# Reading an antibody interface on RPN3A

A surface that mixes acidic, basic and nonpolar side chains poses a chemical problem: a binder must repay the cost of stripping water from charged groups while also fitting the shapes between them. Such a surface is found on the target here, 26S proteasome non-ATPase regulatory subunit 3 homolog A (RPN3A) from Arabidopsis thaliana.

Target sequence: CRYLFYLGKIRTIQLEYTDAKESLLQAARKAPIAALGFRIQCNKWAILVRLLLGEIPERSIFTQKGMEKALRPYFELTNAVRIGDLELFRTVQEKFLDTFAQDRTHNLIVRLRHNVIRTGLRNISISYSRISLPDVAKKLRLNSENPVADAESIVAKAIRDGAIDATIDHKNGCMVSKETGD

Starting antibody Fv: VH: EVQLVESGGGLVQPGGSLRLSCAASGFTFSSYWMNWVRQAPGKGLEWVSTISGSGDSTYYADSVEGRFTISRDNSKNTLYLQMNSLRAEDTAVYYCAKGDYEWSDAFDIWGQGTMVTVSS VL: DIQMTQSPSSLSASVGDRVTITCRASQSISDYLNWYQQKPGKAPKLLIYAASSLQSGVPSRFSGSGSGTDFTLTISSLQPEDFATYYCQQSYDTPTFGQGTRLEIK

Predicted complex (target, then binder):
């Protein structure tokens, strides 16, 4: 069990998330029921790796007997990623800063920002055939000094990466989606 | 005893405004996400809006976005819904509902509701 | 928005019957699905959360199952007090409810 846990953490650091997920889930399953603290750590890292893979862990994972309070920070993190709200994501990181530092997951959690953005943009692209970049910034909850410029950069990158099927109407400052109507 | 009590419903003309209140007691109000859910006479439930425990995050159903504003005053243990540009289809009983700590979780405690009628 | 479709819209059953109500999501919602009971003139009451977890104080004759897009609420032995309308609600994204299932007792 402990070997599988450390292997999973090594694979996570190496960005080998699929292999990491398998090792961490197996460690959690093979751990003795009495080893609650170890099982909690396995679940925390498995949740994080699944989020990095673009998966959303089941709600029931967070209500396992004896684990609900310990997993709460990772449930709120999962909610921020699932909703695609950057301000909520920032708030969760601040609220549980000490927990994520103690778990040594903070640096990996920062990488989830890309997943939050992707979810948020996909939700916008499905809902709107045409939306102004200022409105994109509002919906993503960007709170920088220039949220419209940030929104344009974010949309441009998502288009280049193939994460959304859209174009930017630079003359009118709009995102034009080809995925509406679901 | 956990309790939610809505108030502020009534008859209003189309295009008018109303402000609903929900008084909370028996729990640490600021720790919980709060919700408005409505039900037109003889119809099903429709989620309207959600606000985070701190009030920093708000979410709205498409049918009310731009017209309704959810807010809270944690010092008064009170949830609000400002309803502007009211339409006949906004006629409903409005419930406030307590979420568990997290967004999109179940609504475990509900108030009795307050009736809003939009009619000329 | 994720659309939730319940079936049947209404049904009649006798005390002691096993009753099944289904709910379908327009996209996968994993197990982020809740069930509510509403009696006439009353606010809804939470029965099931996380698709299958029984809320405290709810009788054990109620159970939930499913994951992904298809979900089922089951009442194993119907009681007279179970006359009500039942709603599913997804909590995966911004909440949406099914249209409801009205259960009438013969």
């Amino acid at each position: 069990c402990r070997y599988l846990f450390y292997l999973g953490k090594i694979r996570t650091i190496q960005l080998e998330y699929t292999d990491a997920k398998e090792s961490l889930l197996q460690a959690a399953r093979k751990a003795p029921i009495a080893a609650l603290g170890f099982r909690i750590q396995c679940n925390k890292w498995a949740i994080l790796v699944r989020l990095l893979l673009g998966e959303i862990p089941e709600r029931s994972i967070f209500t396992q007997k004896g684990m609900e309070k310990a997993l709460r920070p990772y449930f709120e993190l999962t909610n921020a990623v699932r909703i695609g709200d950057l301000e909520l994501f920032r708030t969760v990181q601040e609220k549980f800063l000490d927990t994520f530092a103690q778990d040594r997951t903070h640096n990996l959690i920062v990488r989830l920002r890309h997943n939050v953005i992707r979810t948020g943009l996909r939700n916008i692209s499905i809902s709107y055939s045409r939306i102004s970049l200022p409105d994109v910034a509002k919906k993503l909850r960007l709170n920088s000094e220039n949220p419209v410029a940030d929104a344009e950069s974010i949309v441009a990158k998502a288009i280049r990466d193939g994460a959304i099927d859209a174009t930017i109407d630079h003359k009118n400052g709009c995102m034009v989606s080809k995925e509406t109507g679901d | 005893e956990v309790q939610l009590v809505e108030s502020g419903g009534g008859l209003v003309q189309p295009g008018g405004s109303l402000r609903l209140s929900c008084a909370a007691s028996g729990f640490t109000f600021s720790s919980y996400w709060m919700n408005w859910v409505r039900q037109a006479p003889g119809k099903g439930l429709e989620w309207v809006s959600t606000i985070s425990g701190s009030g920093d995050s708000t979410y709205y159903a498409d049918s009310v976005e731009g017209r309704f504003t959810i807010s809270r005053d944690n010092s008064k243990n009170t949830l609000y819904l400002q309803m502007n540009s009211l339409r006949a289809e906004d006629t409903a009983v409005y419930y406030c509902a307590k979420g568990d700590y997290e967004w999109s979780d179940a609504f475990d405690i509900w108030g009795q509701g307050t009736m809003v009628t939009v009619s000329s | 928005d994720i659309q939730m479709t319940q079936s049947p819209s209404s049904l009649s059953a006798s005390v002691g019957d096993r009753v099944t109500i289904t709910c379908r999501a327009s996209q996968s919602i994993s197990d982020y699905l809740n069930w509510y009971q509403q009696k006439p003139g009353k606010a809804p009451k939470l029965l099931i959360y996380a698709a299958s977890s029984l809320q405290s104080g709810v009788p054990s004759r109620f159970s939930g199952s499913g994951s992904g897009t298809d979900f089922t609420l089951t009442i194993s032995s119907l009681q007279p007090e179970d006359f009500a309308t039942y709603y599913c609600q997804q909590s995966y994204d911004t909440p949406t409810f099914g249209q409801g299932t009205r259960l009438e007792i013969k």

All structures and binding outcomes here are computed, not measured in a laboratory. Numbering is sequential along each chain and follows no antibody scheme. Each round mutates the parent, the best design so far, and is compared with it.

## The VH loops and framework

Round 1. What follows from three VH mutations, E to K at position 65, S to D at position 104 and D to Y at position 105? In the parent, framework E65 forms a salt bridge with target K139. In CDR-H3, S104 grazes target R82 and D105 pairs with target R59.

Prediction: Computed binding is essentially unchanged, and the parent stays. Both salt bridges disappear, and VH D104 only brushes target R59. New contacts may compensate: VH W33 meets target I83 and D85, and VH S52 hydrogen-bonds to target E87.

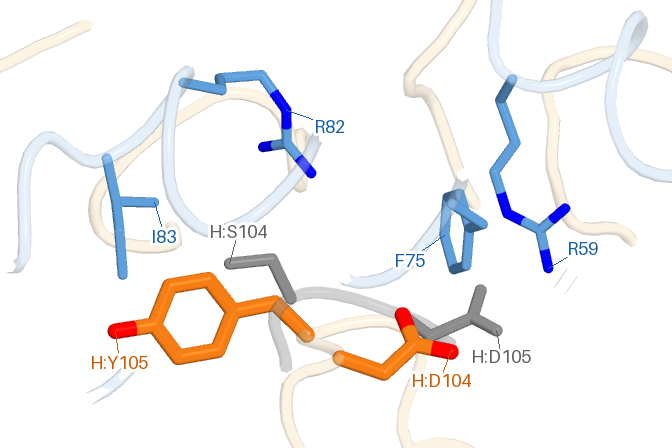
VH S to D at position 104 and D to Y at position 105, with old side chains gray, new ones orange, and target R59, F75, R82 and I83 blue. Each close-up shows one of several predicted models, with close polar atoms joined by dashes; the discussion ignores those that don't recur across predictions.

Round 2. What if VH takes E to K at position 65, Y to F at position 101 and D to Y at position 105? Y101 rests against target R72, while the two acids pair with target K139 and R59.

Prediction: Predicted affinity falls sharply, and no reliable bound arrangement emerges. Round 1 tolerates the same changes at 65 and 105, casting suspicion on the lost tyrosine hydroxyl or the absence of VH D104, but there are no dependable contacts to decide the matter.

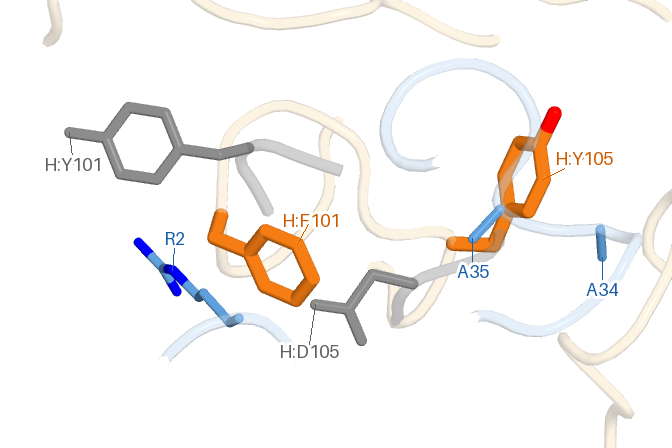
VH Y to F at position 101 and D to Y at position 105, with the parent overlaid on the new pose near target R2, A34 and A35.

Round 3. What does VH E to K at position 65 do alone, replacing the partner of target K139?

Prediction: Computed binding probably goes down. VH K65 now lies near target K139, plausibly exchanging attraction for repulsion. VH Y101 also trades target R72 for T63.

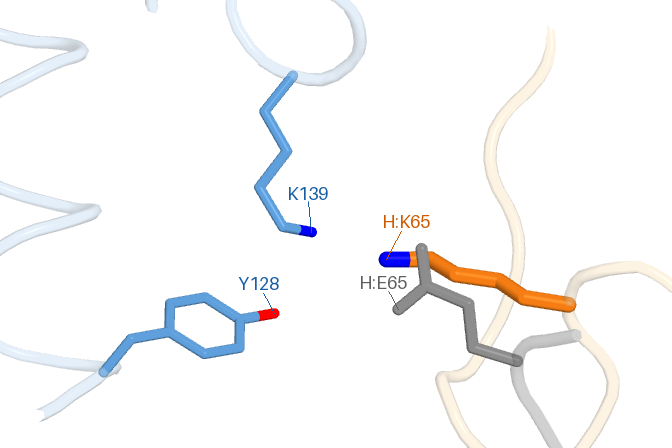
VH E to K at position 65, with target Y128 and K139.

Round 4. How does VH W to Y at position 33 fare together with E to K at position 65? W33, in CDR-H1, lies against target L88, and E65 pairs with target K139.

Prediction: This is expected to be a much weaker binder, and its placement on the target is uncertain. Since K65 alone does less harm, the smaller, more polar tyrosine seems a poor substitute for tryptophan beside the target's leucine.

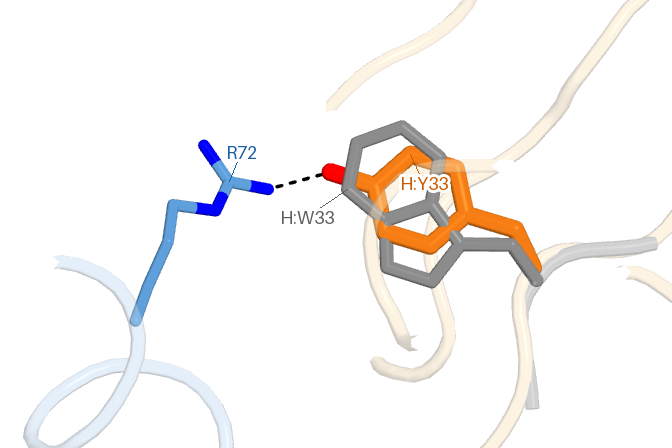
VH W to Y at position 33, with the parent overlaid on the new pose near target R72.

Round 5. What about VH G to Y at position 53, again with E to K at position 65? G53, in CDR-H2, has no lasting contact, whereas E65 has its salt bridge.

Prediction: Predicted affinity holds about level, so the starting design remains the parent. VH Y53 reaches target T91, and VH K65 skims target Y128. The added packing, along with new CDR-H2 hydrogen bonds to target D85 and R141, may offset the lost bridge.

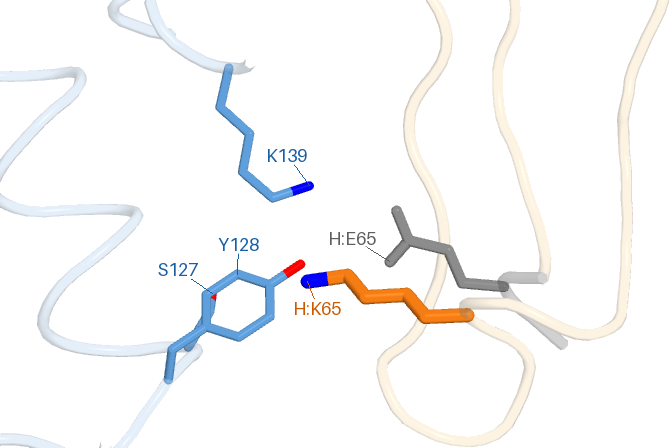
VH E to K at position 65, with target S127, Y128 and K139.

## CDR-L3 and its VH neighbours

Round 6. What happens with VL D to Y at position 93, where the aspartate makes only glancing contact with target R82?

Prediction: Predicted affinity rises greatly, and this design becomes the parent. VL Y93 settles against target N123. The likely reason is that a broad ring covers surface the short acid cannot, while removing a charge that has no firm partner.

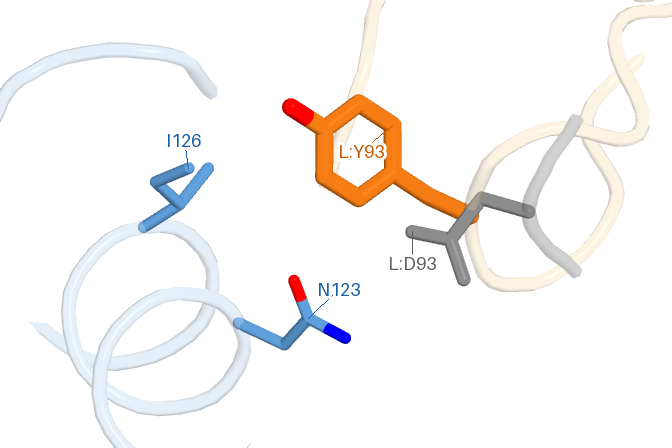
VL D to Y at position 93, with target N123 and I126.

Round 7. What comes of VH Y to D at position 101 with VL Y to Q at position 92? VH Y101 leans on target R72. VL Y92 lies against target I56 and R82, and its backbone hydrogen-bonds to that arginine.

Prediction: Predicted binding is probably reduced. VH D101 gains a salt bridge with target R72, but VL Q92 scarcely reaches the old partners, and VL Y93 leaves target N123. The charge pair apparently fails to repay the lost aromatic packing, though neither mutation is tested alone.

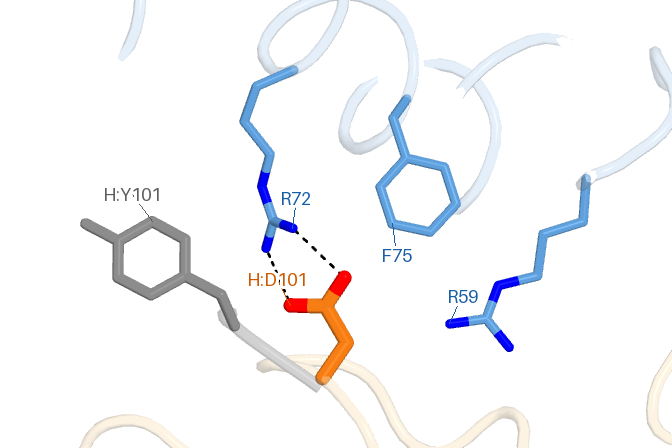
VH Y to D at position 101, with target R59, R72 and F75.

Round 8. What if VH takes N to H at position 35 and E to K at position 65, while VL takes Y to D at position 93? VH N35 has no stable target contact, VH E65 now only grazes target K139, and VL Y93 rests on target N123.

Prediction: Computed binding goes down steeply. The binder shifts, neither new VH residue engages the target, and VL D93 merely brushes target R82. Undoing round 6 probably explains much of the loss, although VH H35 may also disturb the loops' support.

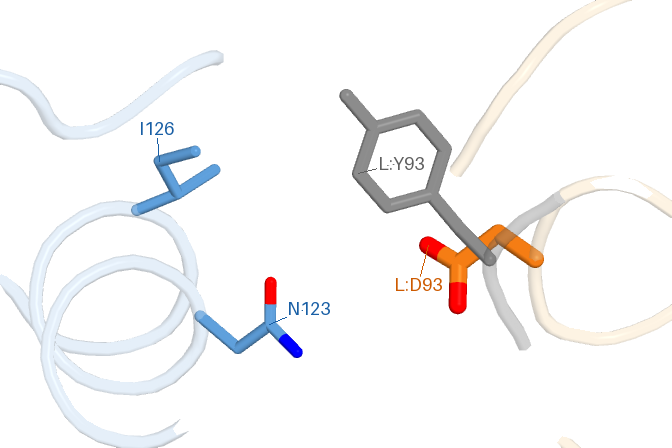
VL Y to D at position 93, with target N123 and I126.

Round 9. How does VL T to F at position 94 fare alongside VL Y to D at position 93 and VH E to K at position 65? T94 has no regular partner, Y93 meets target N123, and E65 skims target K139.

Prediction: Predicted affinity decreases. VL F94 finds target I83, but VL D93 hardly reaches target N123 and VH K65 sits near the like charge of target K139. These costs could mask a useful nonpolar contact.

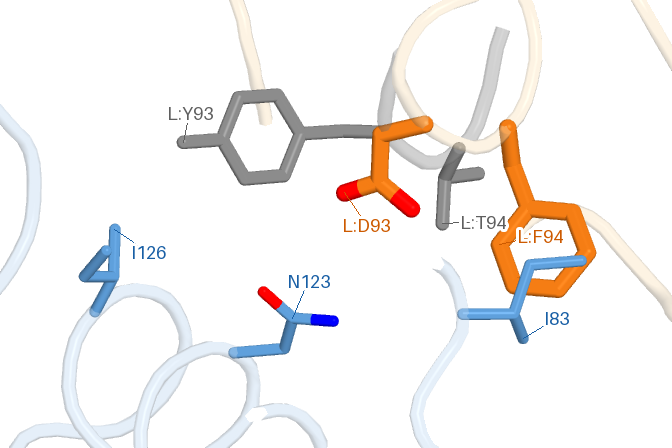
VL Y to D at position 93 and T to F at position 94, with target I83, N123 and I126.

Round 10. Starting from the same contacts, what about VL T to W at position 94, with VL Y to D at position 93 and VH E to K at position 65?

Prediction: Predicted binding is greatly reduced. VL W94 also lies against target I83, while VL D93 and VH K65 hold no contact. Only position 94 differs from round 9, suggesting that bulkier tryptophan fits less well than phenylalanine.

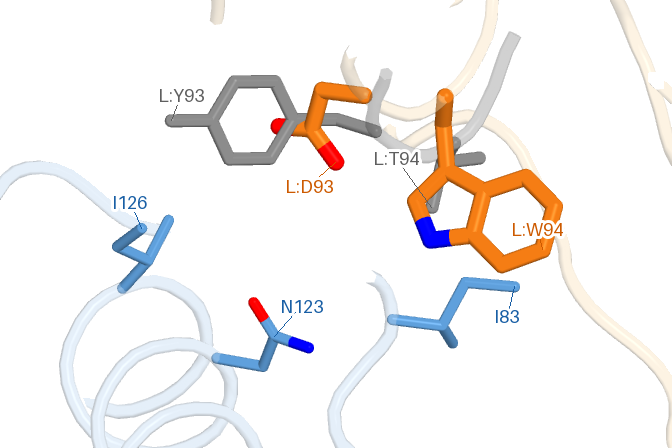
VL Y to D at position 93 and T to W at position 94, with target I83, N123 and I126.

Round 11. What results from VL T to F at position 94 with VH S to D at position 31? Neither original residue touches the target consistently.

Prediction: Predicted affinity increases, and both mutations pass into the parent. VL F94 and Y93 now both press against target I83, and the VL D1 backbone hydrogen-bonds to target S127. VH D31 finds no partner, so burial of the isoleucine is the likelier cause, though the two mutations are not separated.

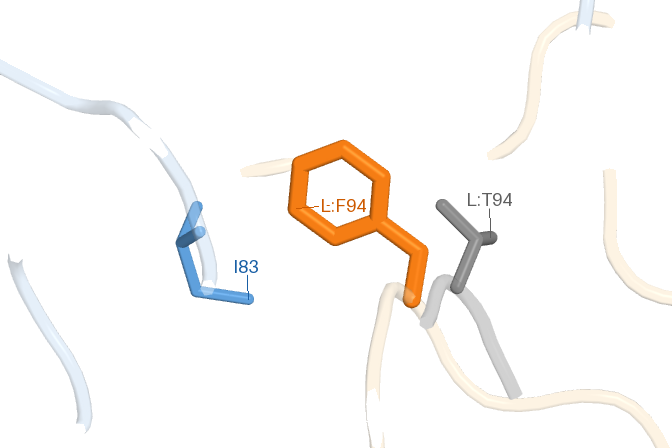
VL T to F at position 94, with target I83.

## The loops around target R59 and E76

Round 12. What is the effect of VH W to M at position 33 with VL A to Y at position 50? W33 contacts target L88, and A50, in CDR-L2, sits against target R59.

Prediction: The variant is expected to be a weaker binder. VL Y50 keeps contact with target R59 and adds a hydrogen bond, but VH M33 loses target L88, and VH W103 moves from target N79 and I83 to E76. As in round 4, removing the broad tryptophan ring may be the costly step.

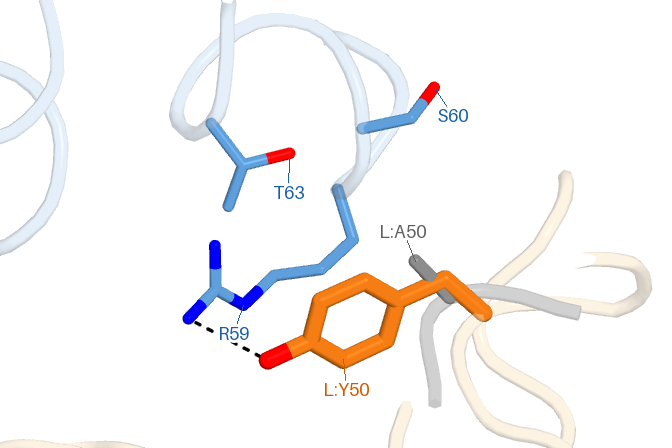
VL A to Y at position 50, with target R59, S60 and T63.

Round 13. What if VH takes S to D at position 104 and D to F at position 105? S104 has no steady partner here, while D105 lies against target R59 in a salt bridge.

Prediction: Predicted binding is about unchanged, and the parent is kept. VH D104 takes over the bridge, while VH F105 makes no lasting contact. Moving the charge along the loop appears to be an even trade.

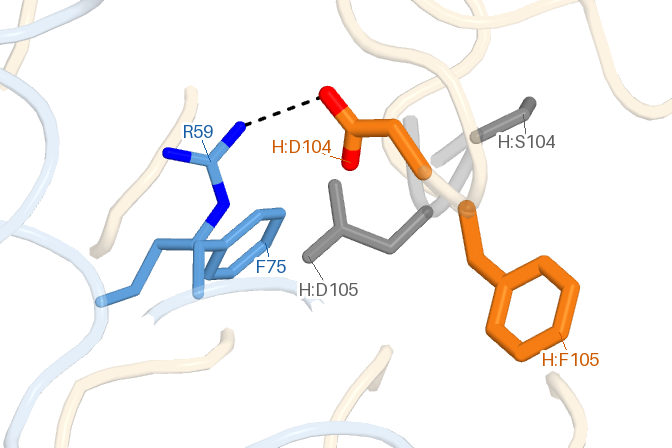
VH S to D at position 104 and D to F at position 105, with target R59 and F75.

Round 14. How does VH E to S at position 102 fare with D to F at position 105? E102 touches target R72 and pairs with target K95, but lies near acidic target E76. D105 pairs with target R59.

Prediction: Computed binding goes up slightly, and both mutations are kept. VH S102 fits against target E76, and VH F105 lightly touches target I83. Relief of charge repulsion is a plausible cause, since F105 brings no evident gain in round 13, but serine is not tested alone.

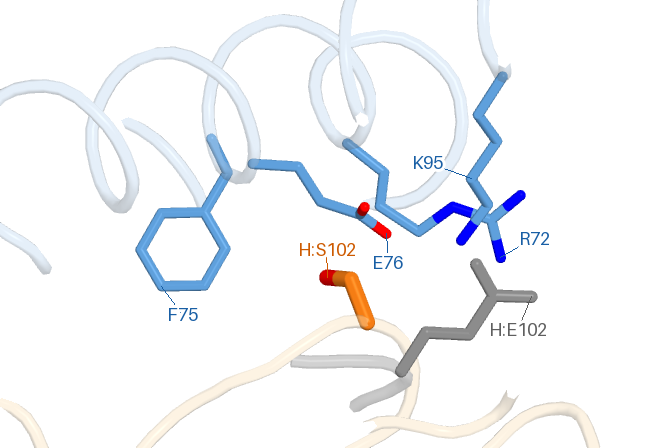
VH E to S at position 102, with target R72, F75, E76 and K95.

## The whole interface

The round 14 design is the best overall and is expected to be a far stronger binder than the start. It carries VH D31, S102 and F105 with VL Y93 and F94.

Final design: VH: EVQLVESGGGLVQPGGSLRLSCAASGFTFSDYWMNWVRQAPGKGLEWVSTISGSGDSTYYADSVEGRFTISRDNSKNTLYLQMNSLRAEDTAVYYCAKGDYSWSFAFDIWGQGTMVTVSS VL: DIQMTQSPSSLSASVGDRVTITCRASQSISDYLNWYQQKPGKAPKLLIYAASSLQSGVPSRFSGSGSGTDFTLTISSLQPEDFATYYCQQSYYFPTFGQGTRLEIK

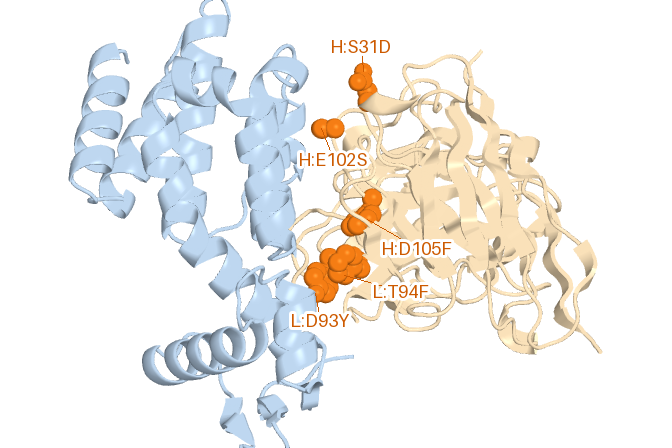
The final complex, with the target pale blue, the binder pale orange and side chains that differ from the start as orange spheres.

The predictions favor aromatic side chains in CDR-L3: most clearly tyrosine at VL 93 against target N123 and I83, and probably phenylalanine at VL 94 against target I83 and tyrosine at VL 92 against target I56 and R82. They also favor keeping VH W33 on target L88 and VH Y101 on target R72. VL D31 and Y32 around target R59, VH Y59 at target D85 and VH W103 at target N79 and I83 support the modelled interface, but are never varied.

Charge preferences are more tentative. The predictions lean toward an acid at VH 65, near target K138 and K139, and a small neutral residue at VH 102, beside target E76. The acid at VH 105 appears replaceable, with VH D100 pairing with target R59 in the final design. The choices to avoid, on this computed evidence, are aspartate at VL 93, tryptophan at VL 94, smaller replacements for VH W33 and, with less certainty, lysine at VH 65.